Engineer: The target is a nucleotidyltransferase from Verrucomicrobiaceae, possibly just one domain of it.
Target sequence: MSKRELVALNRMAILALAARHGLEEVRLFGSAARGDEHEASDVDLFVKRKPGSDPWLLYDFGDAVKALLGCPVDVIPDAPLLRPTLRDDILKEAVPV
Starting nanobody: QVQLVESGGGVVQTGDSLMLSCTVSGHTSRSRVYGWFRQTPRKQREFVAAIRALDGRTIYGNSVKGRFTVSRDNAKNMVYLRMNSLKPEDTAVYFCAVRPLSDSDVEDEEDYKYWGQGTQVTVSS

Predicted starting complex, target first:
């Protein structure tokens, strides 16, 4: 099963976890979104933090999705410190969860 | 569940160079910011440098700019602080610490949740 298919099968659970952790606009990017992942590749998620949310919840969300999917997960927030060119590169390939 | 351990401290002479290492264990993310801080007995903890794991961008405190370089090796889960042109004023316990990428300034120690135990750097005249 591809990592893109694994994410799709778990879409509602991932979005529920995101909401509980103050996150929204969850997108898949990276190798899983492109379909060129290796078995050890991370599932890369790009998210928006709700205003005023605890930024540390980002890591709890990542851990919860890792437990749900059984594979490595990395979560990148859309934050002011994110370089605009990098943000644009992520968004070019990103697909909504 | 992140652990950080500093190493590389010691006693050196004014003008010497020294490199500190910080070993990071536990789950690591590219969305993290690693910081170096230093503490003397008589002063508040001072921001030294920070590096973003994602893209390697760095920020330096004014007292060390041009003399210190922070770097990272994500594959080895290591963060480094290269200290050149050391002065007696650089004598301190140096700590590495981690925080998430967010809206706030990287210099604010209150945003760093996990800290190493520190390593002593002593610069003799």
């Amino acid at each position: 099963m591809s990592k893109r298919e694994l994410v799709a099968l778990n879409r509602m659970a991932i979005l529920a976890l995101a909401a509980r952790h103050g996150l929204e606009e969850v997108r898949l990017f990276g190798s899983a979104a492109r379909g060129d992942e290796h078995e050890a590749s991370d599932v890369d998620l790009f998210v928006k933090r709700k205003p005023g949310s605890d930024p540390w919840l980002l890591y709890d969300f990542g851990d919860a999705v890792k437990a749900l999917l059984g594979c490595p997960v990395d979560v990148i927030p859309d934050a002011p410190l994110l370089r605009p060119t990098l943000r644009d590169d992520i968004l070019k390939e990103a697909v909504p969860v | 569940q992140v652990q950080l351990v500093e190493s590389g401290g010691g006693v050196v002479q004014t003008g010497d160079s020294l490199m500190l290492s910080c070993t990071v264990s536990g789950h690591t993310s590219r969305s993290r910011v690693y910081g170096w801080f230093r503490q003397t007995p008589r002063k508040q903890r001072e921001f030294v440098a920070a590096i973003r794991a994602l893209d390697g961008r760095t920020i330096y405190g004014n007292s060390v700019k041009g003399r210190f370089t922070v770097s990272r090796d994500n594959a080895k889960n290591m963060v480094y602080l290269r200290m050149n042109s050391l002065k007696p004023e650089d004598t301190a316990v140096y700590f590495c610490a981690v925080r998430p990428l967010s809206d706030s300034d990287v210099e604010d120690e209150e945003d760093y949740k996990y800290w190493g135990q520190g390593t002593q750097v002593t610069v003799s005249s």
Where is the site?

Analyst: It spans a helical patch on the target (P55, W56, Y59), strand residues (D44, D74, I76) and the stretch from P80 to L86. Numbering is sequential along each chain, not an antibody scheme. Every structure and outcome here is a computed prediction, with no assay behind it.

Engineer: Mutations are all in the binder, and the parent is the best design so far. What about L to I at position 54, in CDR2, which rests on target I76 and L86?

Analyst: It is expected to help and is carried forward. I54 keeps both partners, and binder D55 gains a salt bridge to target R83. Perhaps the different branching settles the loop.

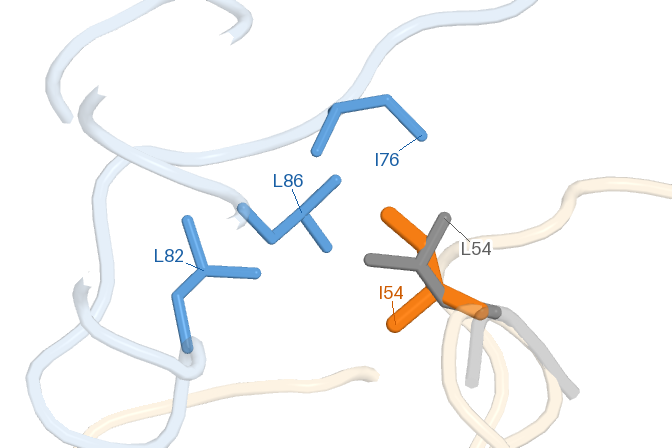
L to I at position 54 with target I76, L82 and L86; close-ups show old side chains gray, new ones orange and the target blue. These views use one predicted model apiece and draw its polar contacts as dashes; a bond that most other predictions lack is treated as absent in the text.

Engineer: And R to F at position 32 with K to R at position 113? R32 grazes target Y59, and K113 lies against target W56.

Analyst: The pair scores above the parent and replaces it. F32 meets both target aromatics, while R113 adds a salt bridge to target D54. Either could explain the gain.

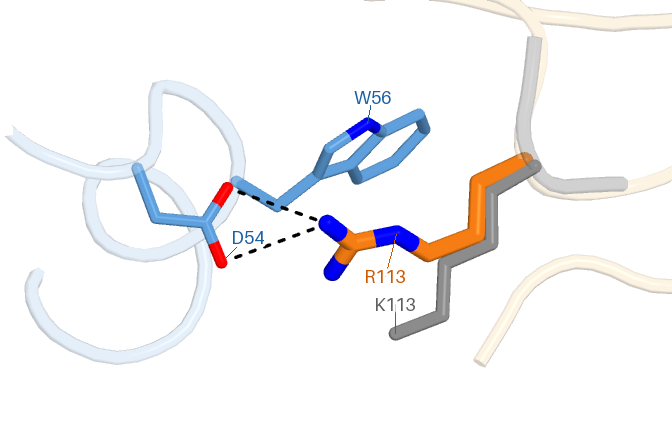
K to R at position 113, with target D54 and W56.

Engineer: Take S to D at position 31, F to W at position 32 and D to E at position 111. S31 hydrogen-bonds to target Y59 and touches I76 and P77, F32 contacts W56 and Y59, and D111 brushes W56.

Analyst: This is expected to hurt badly. The binder sits differently, D31 and W32 find no lasting partner, and E111 only skims target L81. No single mutation can be blamed.

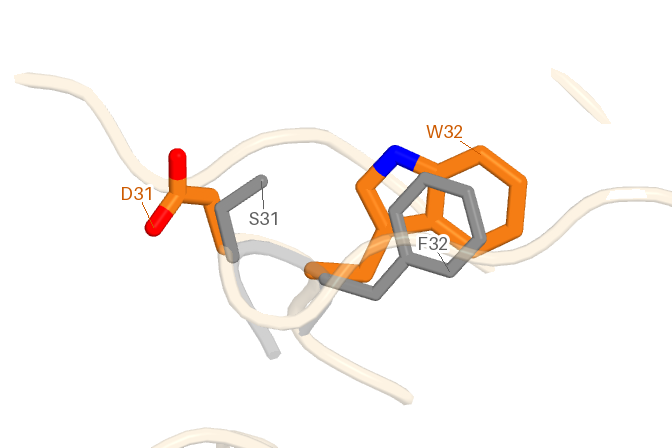
S to D at position 31 and F to W at position 32, with the parent laid onto the variant's pose and no target residue near enough to draw.

Engineer: What about P to E at position 100, in CDR3? The proline nestles against target P55, W56 and Y59.

Analyst: It scores far below the parent, with no reliable placement of the binder. Burying a charge in that hydrophobic patch is probably costly.

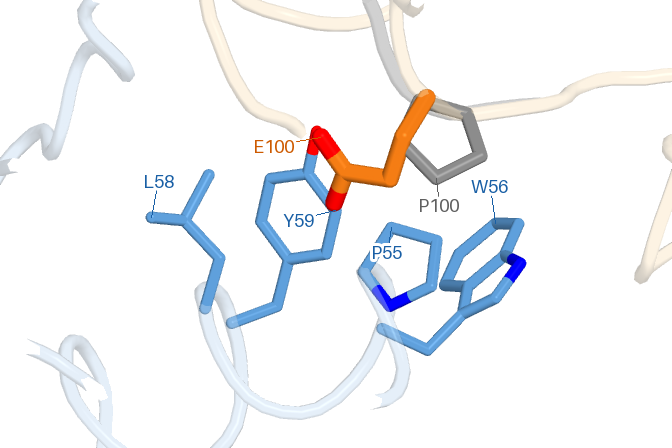
P to E at position 100, laid onto the parent's pose, with target P55, W56, L58 and Y59.

Engineer: Consider R to K at position 30, F to Y at position 32 and P to L at position 100. R30 pairs with target D44 and D74, while the other two share W56 and Y59.

Analyst: A large predicted drop puts this below the parent. K30 loses the salt bridge to target D74, and neither Y32 nor L100 holds Y59. Thinner coverage of that ring may matter, but the causes are entangled.

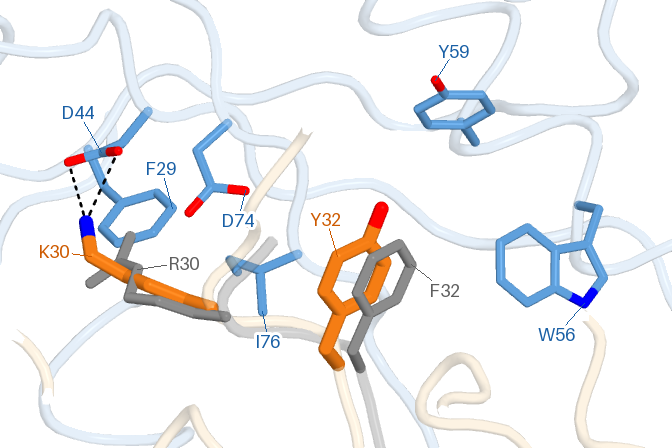
R to K at position 30 and F to Y at position 32, with target D44, W56, Y59 and D74.

Engineer: And R to V at position 113, where arginine reaches target D54 and W56?

Analyst: That is expected to hurt severely, and the binding mode becomes uncertain. Valine is uncharged and probably too short to cover the tryptophan.

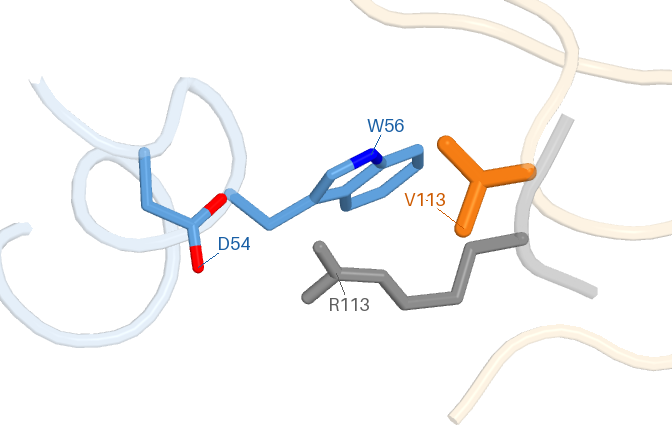
R to V at position 113, with target D54 and W56.

Engineer: How does R to I at position 52 fare? R52 hydrogen-bonds to the backbone of target L81 and sits near target R83.

Analyst: It scores above the parent and is kept. I52 hardly reaches L81, though binder I54 picks up target L82. Relieving repulsion from R83 plausibly outweighs the lost hydrogen bond.

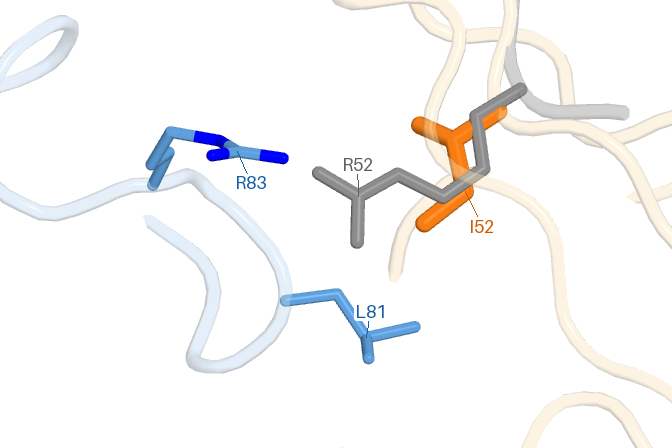
R to I at position 52, with target L81 and R83.

Engineer: Now R to S at position 57, S to F at position 102 and R to K at position 113? R57 bonds to target L81's backbone near R83, S102 touches P55, and R113 holds D54 and W56.

Analyst: The trial scores level with the parent, which stays. F102 and K113 keep their packing partners, but the salt bridge and R57's hydrogen bond disappear. Reduced repulsion from target R83 may offset that.

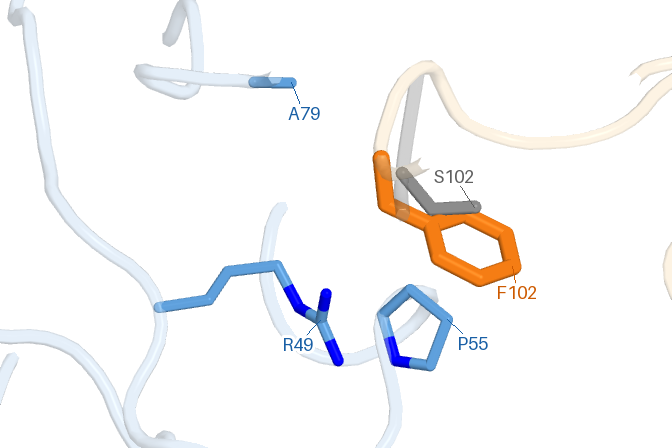
S to F at position 102, with target R49, P55 and A79.

Engineer: What about just S to D at position 102, beside target P55?

Analyst: It is expected to make no real difference and is not kept. D102 only brushes its target neighbours, including R49, and forms no salt bridge.

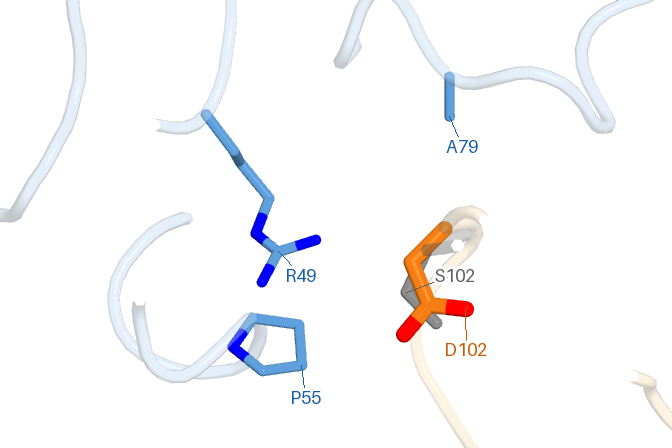
S to D at position 102, with target R49, P55 and A79.

Engineer: And S to R at position 31? The serine hydrogen-bonds to target Y59 and V75's backbone, next to I76 and P77.

Analyst: That scores far below the parent. R31 gains a salt bridge to target D74, but both hydrogen bonds go, and binder S29 leaves Y59. The space probably suits a small side chain.

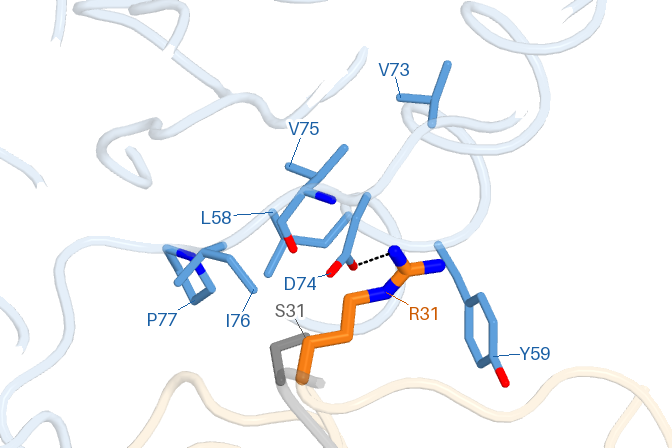
S to R at position 31, with target Y59, D74, V75, I76 and P77.

Engineer: Take R to E at position 30, I to F at position 54 and R to K at position 113. R30 pairs with target D44 and D74, I54 contacts I76, L82 and L86, and R113 holds D54 and W56.

Analyst: The predicted result is a tie, so the parent stays. The salt bridges at binder positions 30 and 113 vanish, while F54 extends to target F29 and I90. Extra hydrophobic burial may compensate.

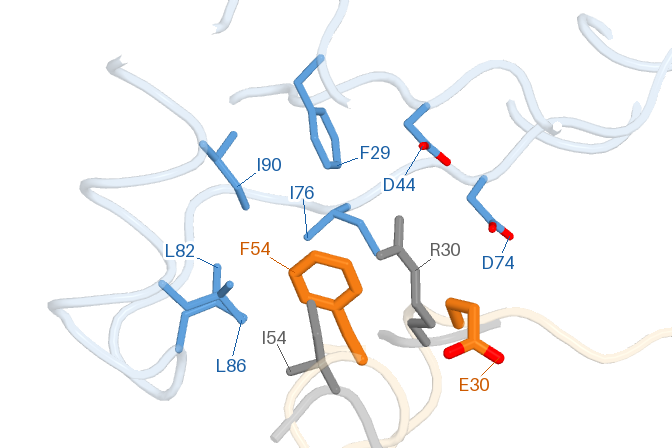
I to F at position 54 and R to E at position 30, with target F29, D44, D74, I76, L86 and I90.

Engineer: How about F to M at position 32, P to T at position 100 and Y to I at position 114? All touch target W56; F32 and P100 also meet Y59, and P100 meets P55.

Analyst: Together they are expected to help, and all are carried forward. M32 keeps only Y59, T100 and I114 retain their partners, and binder V2 joins in on W56. The residues around that ring may fit together better, though none earns individual credit.

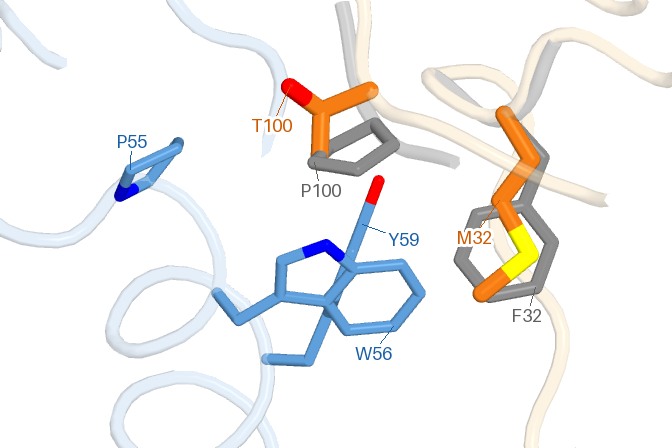
P to T at position 100 and F to M at position 32, with target P55, W56 and Y59.

Engineer: And D to E at position 55, R to G at position 99 and R to K at position 113? D55 pairs with target R83, R99 skims W56, Y59 and L81, and R113 holds D54 and W56.

Analyst: This scores below the parent. E55 preserves its salt bridge, K113 loses its own, and G99 has little contact. Glycine might loosen CDR3, but that is not tested separately.

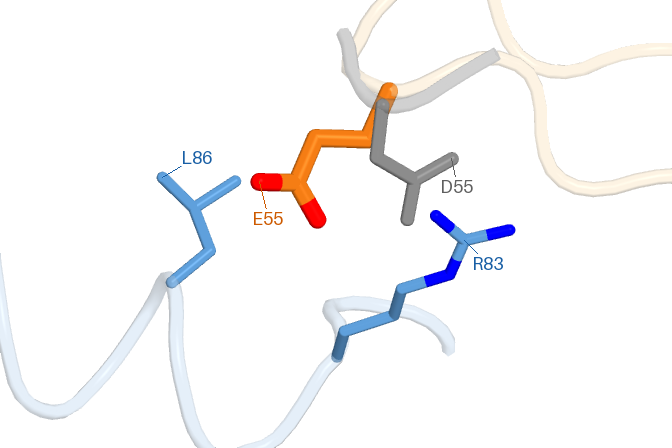
D to E at position 55, with target R83 and L86.

Engineer: Consider I to F at position 52, S to Y at position 102 and D to L at position 103. Only S102 has a consistent partner, target P55.

Analyst: They are expected neither to help nor to hurt, and are not kept. F52 reaches target L81, Y102 spreads over R49, P55, P77 and A79, and L103 hardly engages. Binder V2 leaves W56, possibly cancelling any gain.

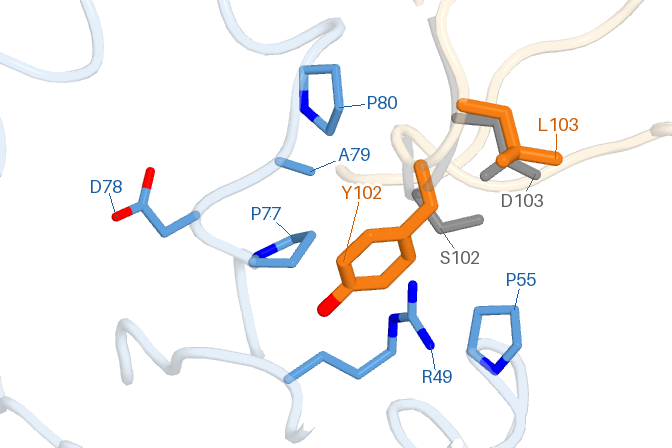
S to Y at position 102 and D to L at position 103, with target R49, P55, P77, A79 and P80.

Engineer: What of S to M at position 31 with R to V at position 99? S31 bonds to target Y59 and touches I76; R99 lightly meets W56, Y59 and L81.

Analyst: The pair is expected to hurt. M31 trades its hydrogen bond for packing against target L58, Y59 and P77, while V99 stays marginal. This fits a preference for serine at 31, although V99 could contribute.

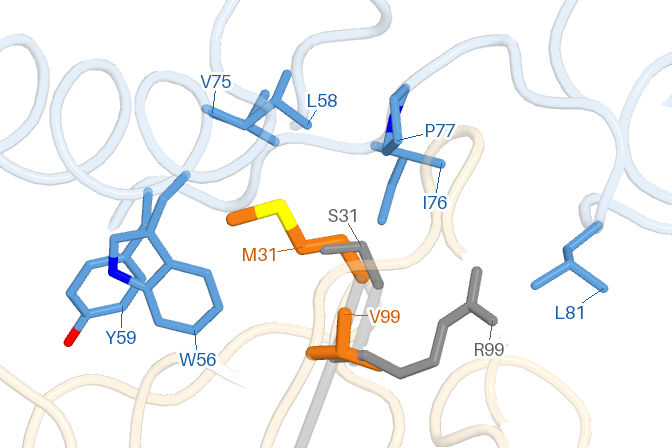
S to M at position 31 and R to V at position 99, with target W56, L58, Y59, I76 and P77.

Engineer: Now R to Y at position 57, S to W at position 102 and R to F at position 113? R57 contacts target L81's backbone and R83, S102 touches P55, and R113 holds D54 and W56.

Analyst: These score below the parent. W102 makes broad contact around target P55, but Y57 loses the backbone bond, F113 loses the salt bridge, and binder V2 leaves W56. The added bulk apparently cannot cover those losses.

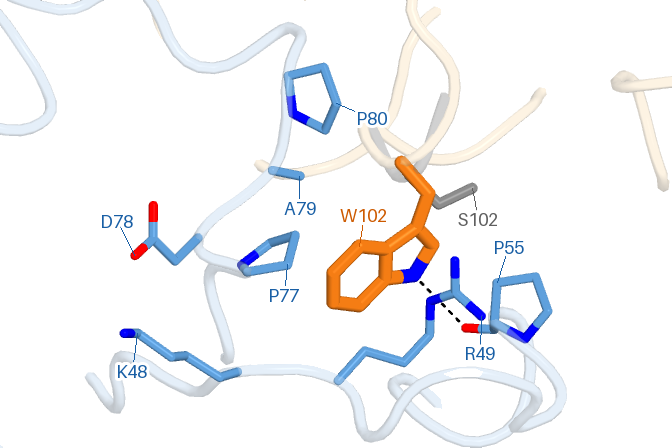
S to W at position 102, with target R49, P55, P77 and A79.

Engineer: And T to F at position 100, against target P55, W56 and Y59?

Analyst: It scores about even with the parent, so threonine stays. F100 keeps those partners and adds target L58. The patch seems to accept a large uncharged residue without rewarding it.

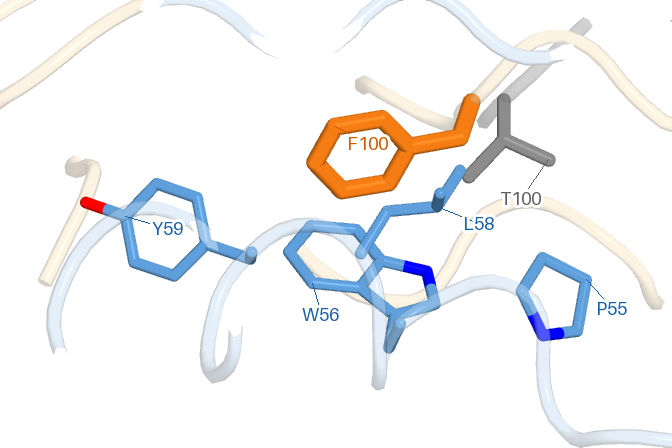
T to F at position 100, with target P55, W56, L58 and Y59.

Engineer: What does R to K at position 113 do alone, given arginine's contacts with target D54 and W56?

Analyst: Little change is expected, and arginine stays. K113 keeps W56 without the salt bridge, so that bridge looks dispensable. This shifts suspicion for the earlier drop toward binder E55 or G99.

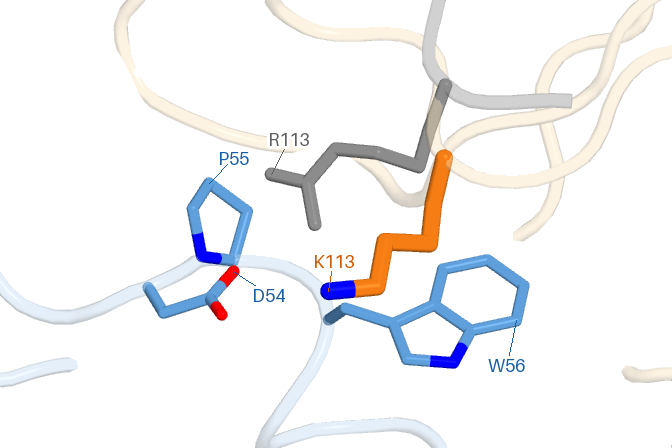
R to K at position 113, with target D54, P55 and W56.

Engineer: Take D to V at position 55, L to W at position 101 and I to L at position 114. D55 pairs with target R83, L101 contacts P77 and L81, and I114 touches W56.

Analyst: The combination scores far below the parent. V55 forfeits the salt bridge, W101 shifts from target P77 toward L82, and L114 keeps W56. Lost charge pairing or crowding could be responsible.

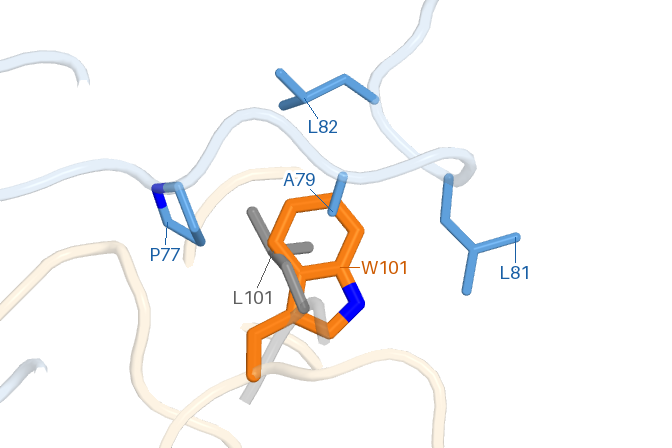
L to W at position 101, with target P77, A79, L81 and L82.

Engineer: Which design is best overall?

Analyst: The one carrying M32, I52, I54, T100, R113 and I114. It scores far above the start, and its modelled interface is confident.
Final sequence: QVQLVESGGGVVQTGDSLMLSCTVSGHTSRSMVYGWFRQTPRKQREFVAAIIAIDGRTIYGNSVKGRFTVSRDNAKNMVYLRMNSLKPEDTAVYFCAVRTLSDSDVEDEEDYRIWGQGTQVTVSS

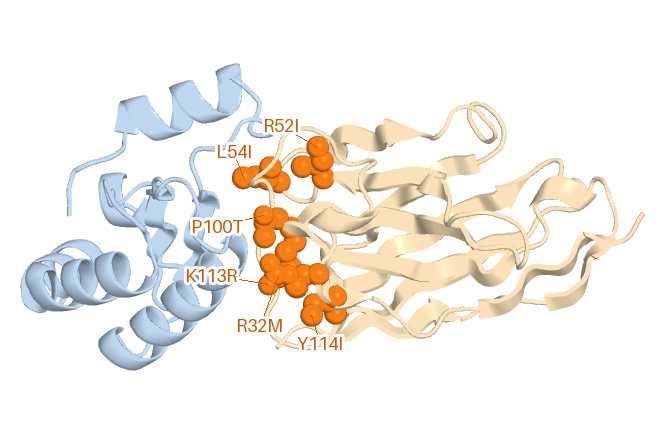
The final complex, with the target pale blue, the binder pale orange and side chains that differ from the start as orange spheres.

Engineer: So what does this target want?

Analyst: The predictions favor covering target P55, W56 and Y59 with uncharged residues at binder positions 32, 100 and 114, plus a long, positive side chain at 113. They favor serine at 31, a hydrophobic residue at 54 against target I76 and L86, and no positive charge at 52, near target R83.

The best design also keeps binder L101 on target P77 and L81, binder D55 paired with target R83, and binder R30 paired with target D44 and D74, although none is tested alone. Binder position 102 appears tolerant. The clearest mutations to avoid are glutamate at 100, arginine at 31 and valine at 113.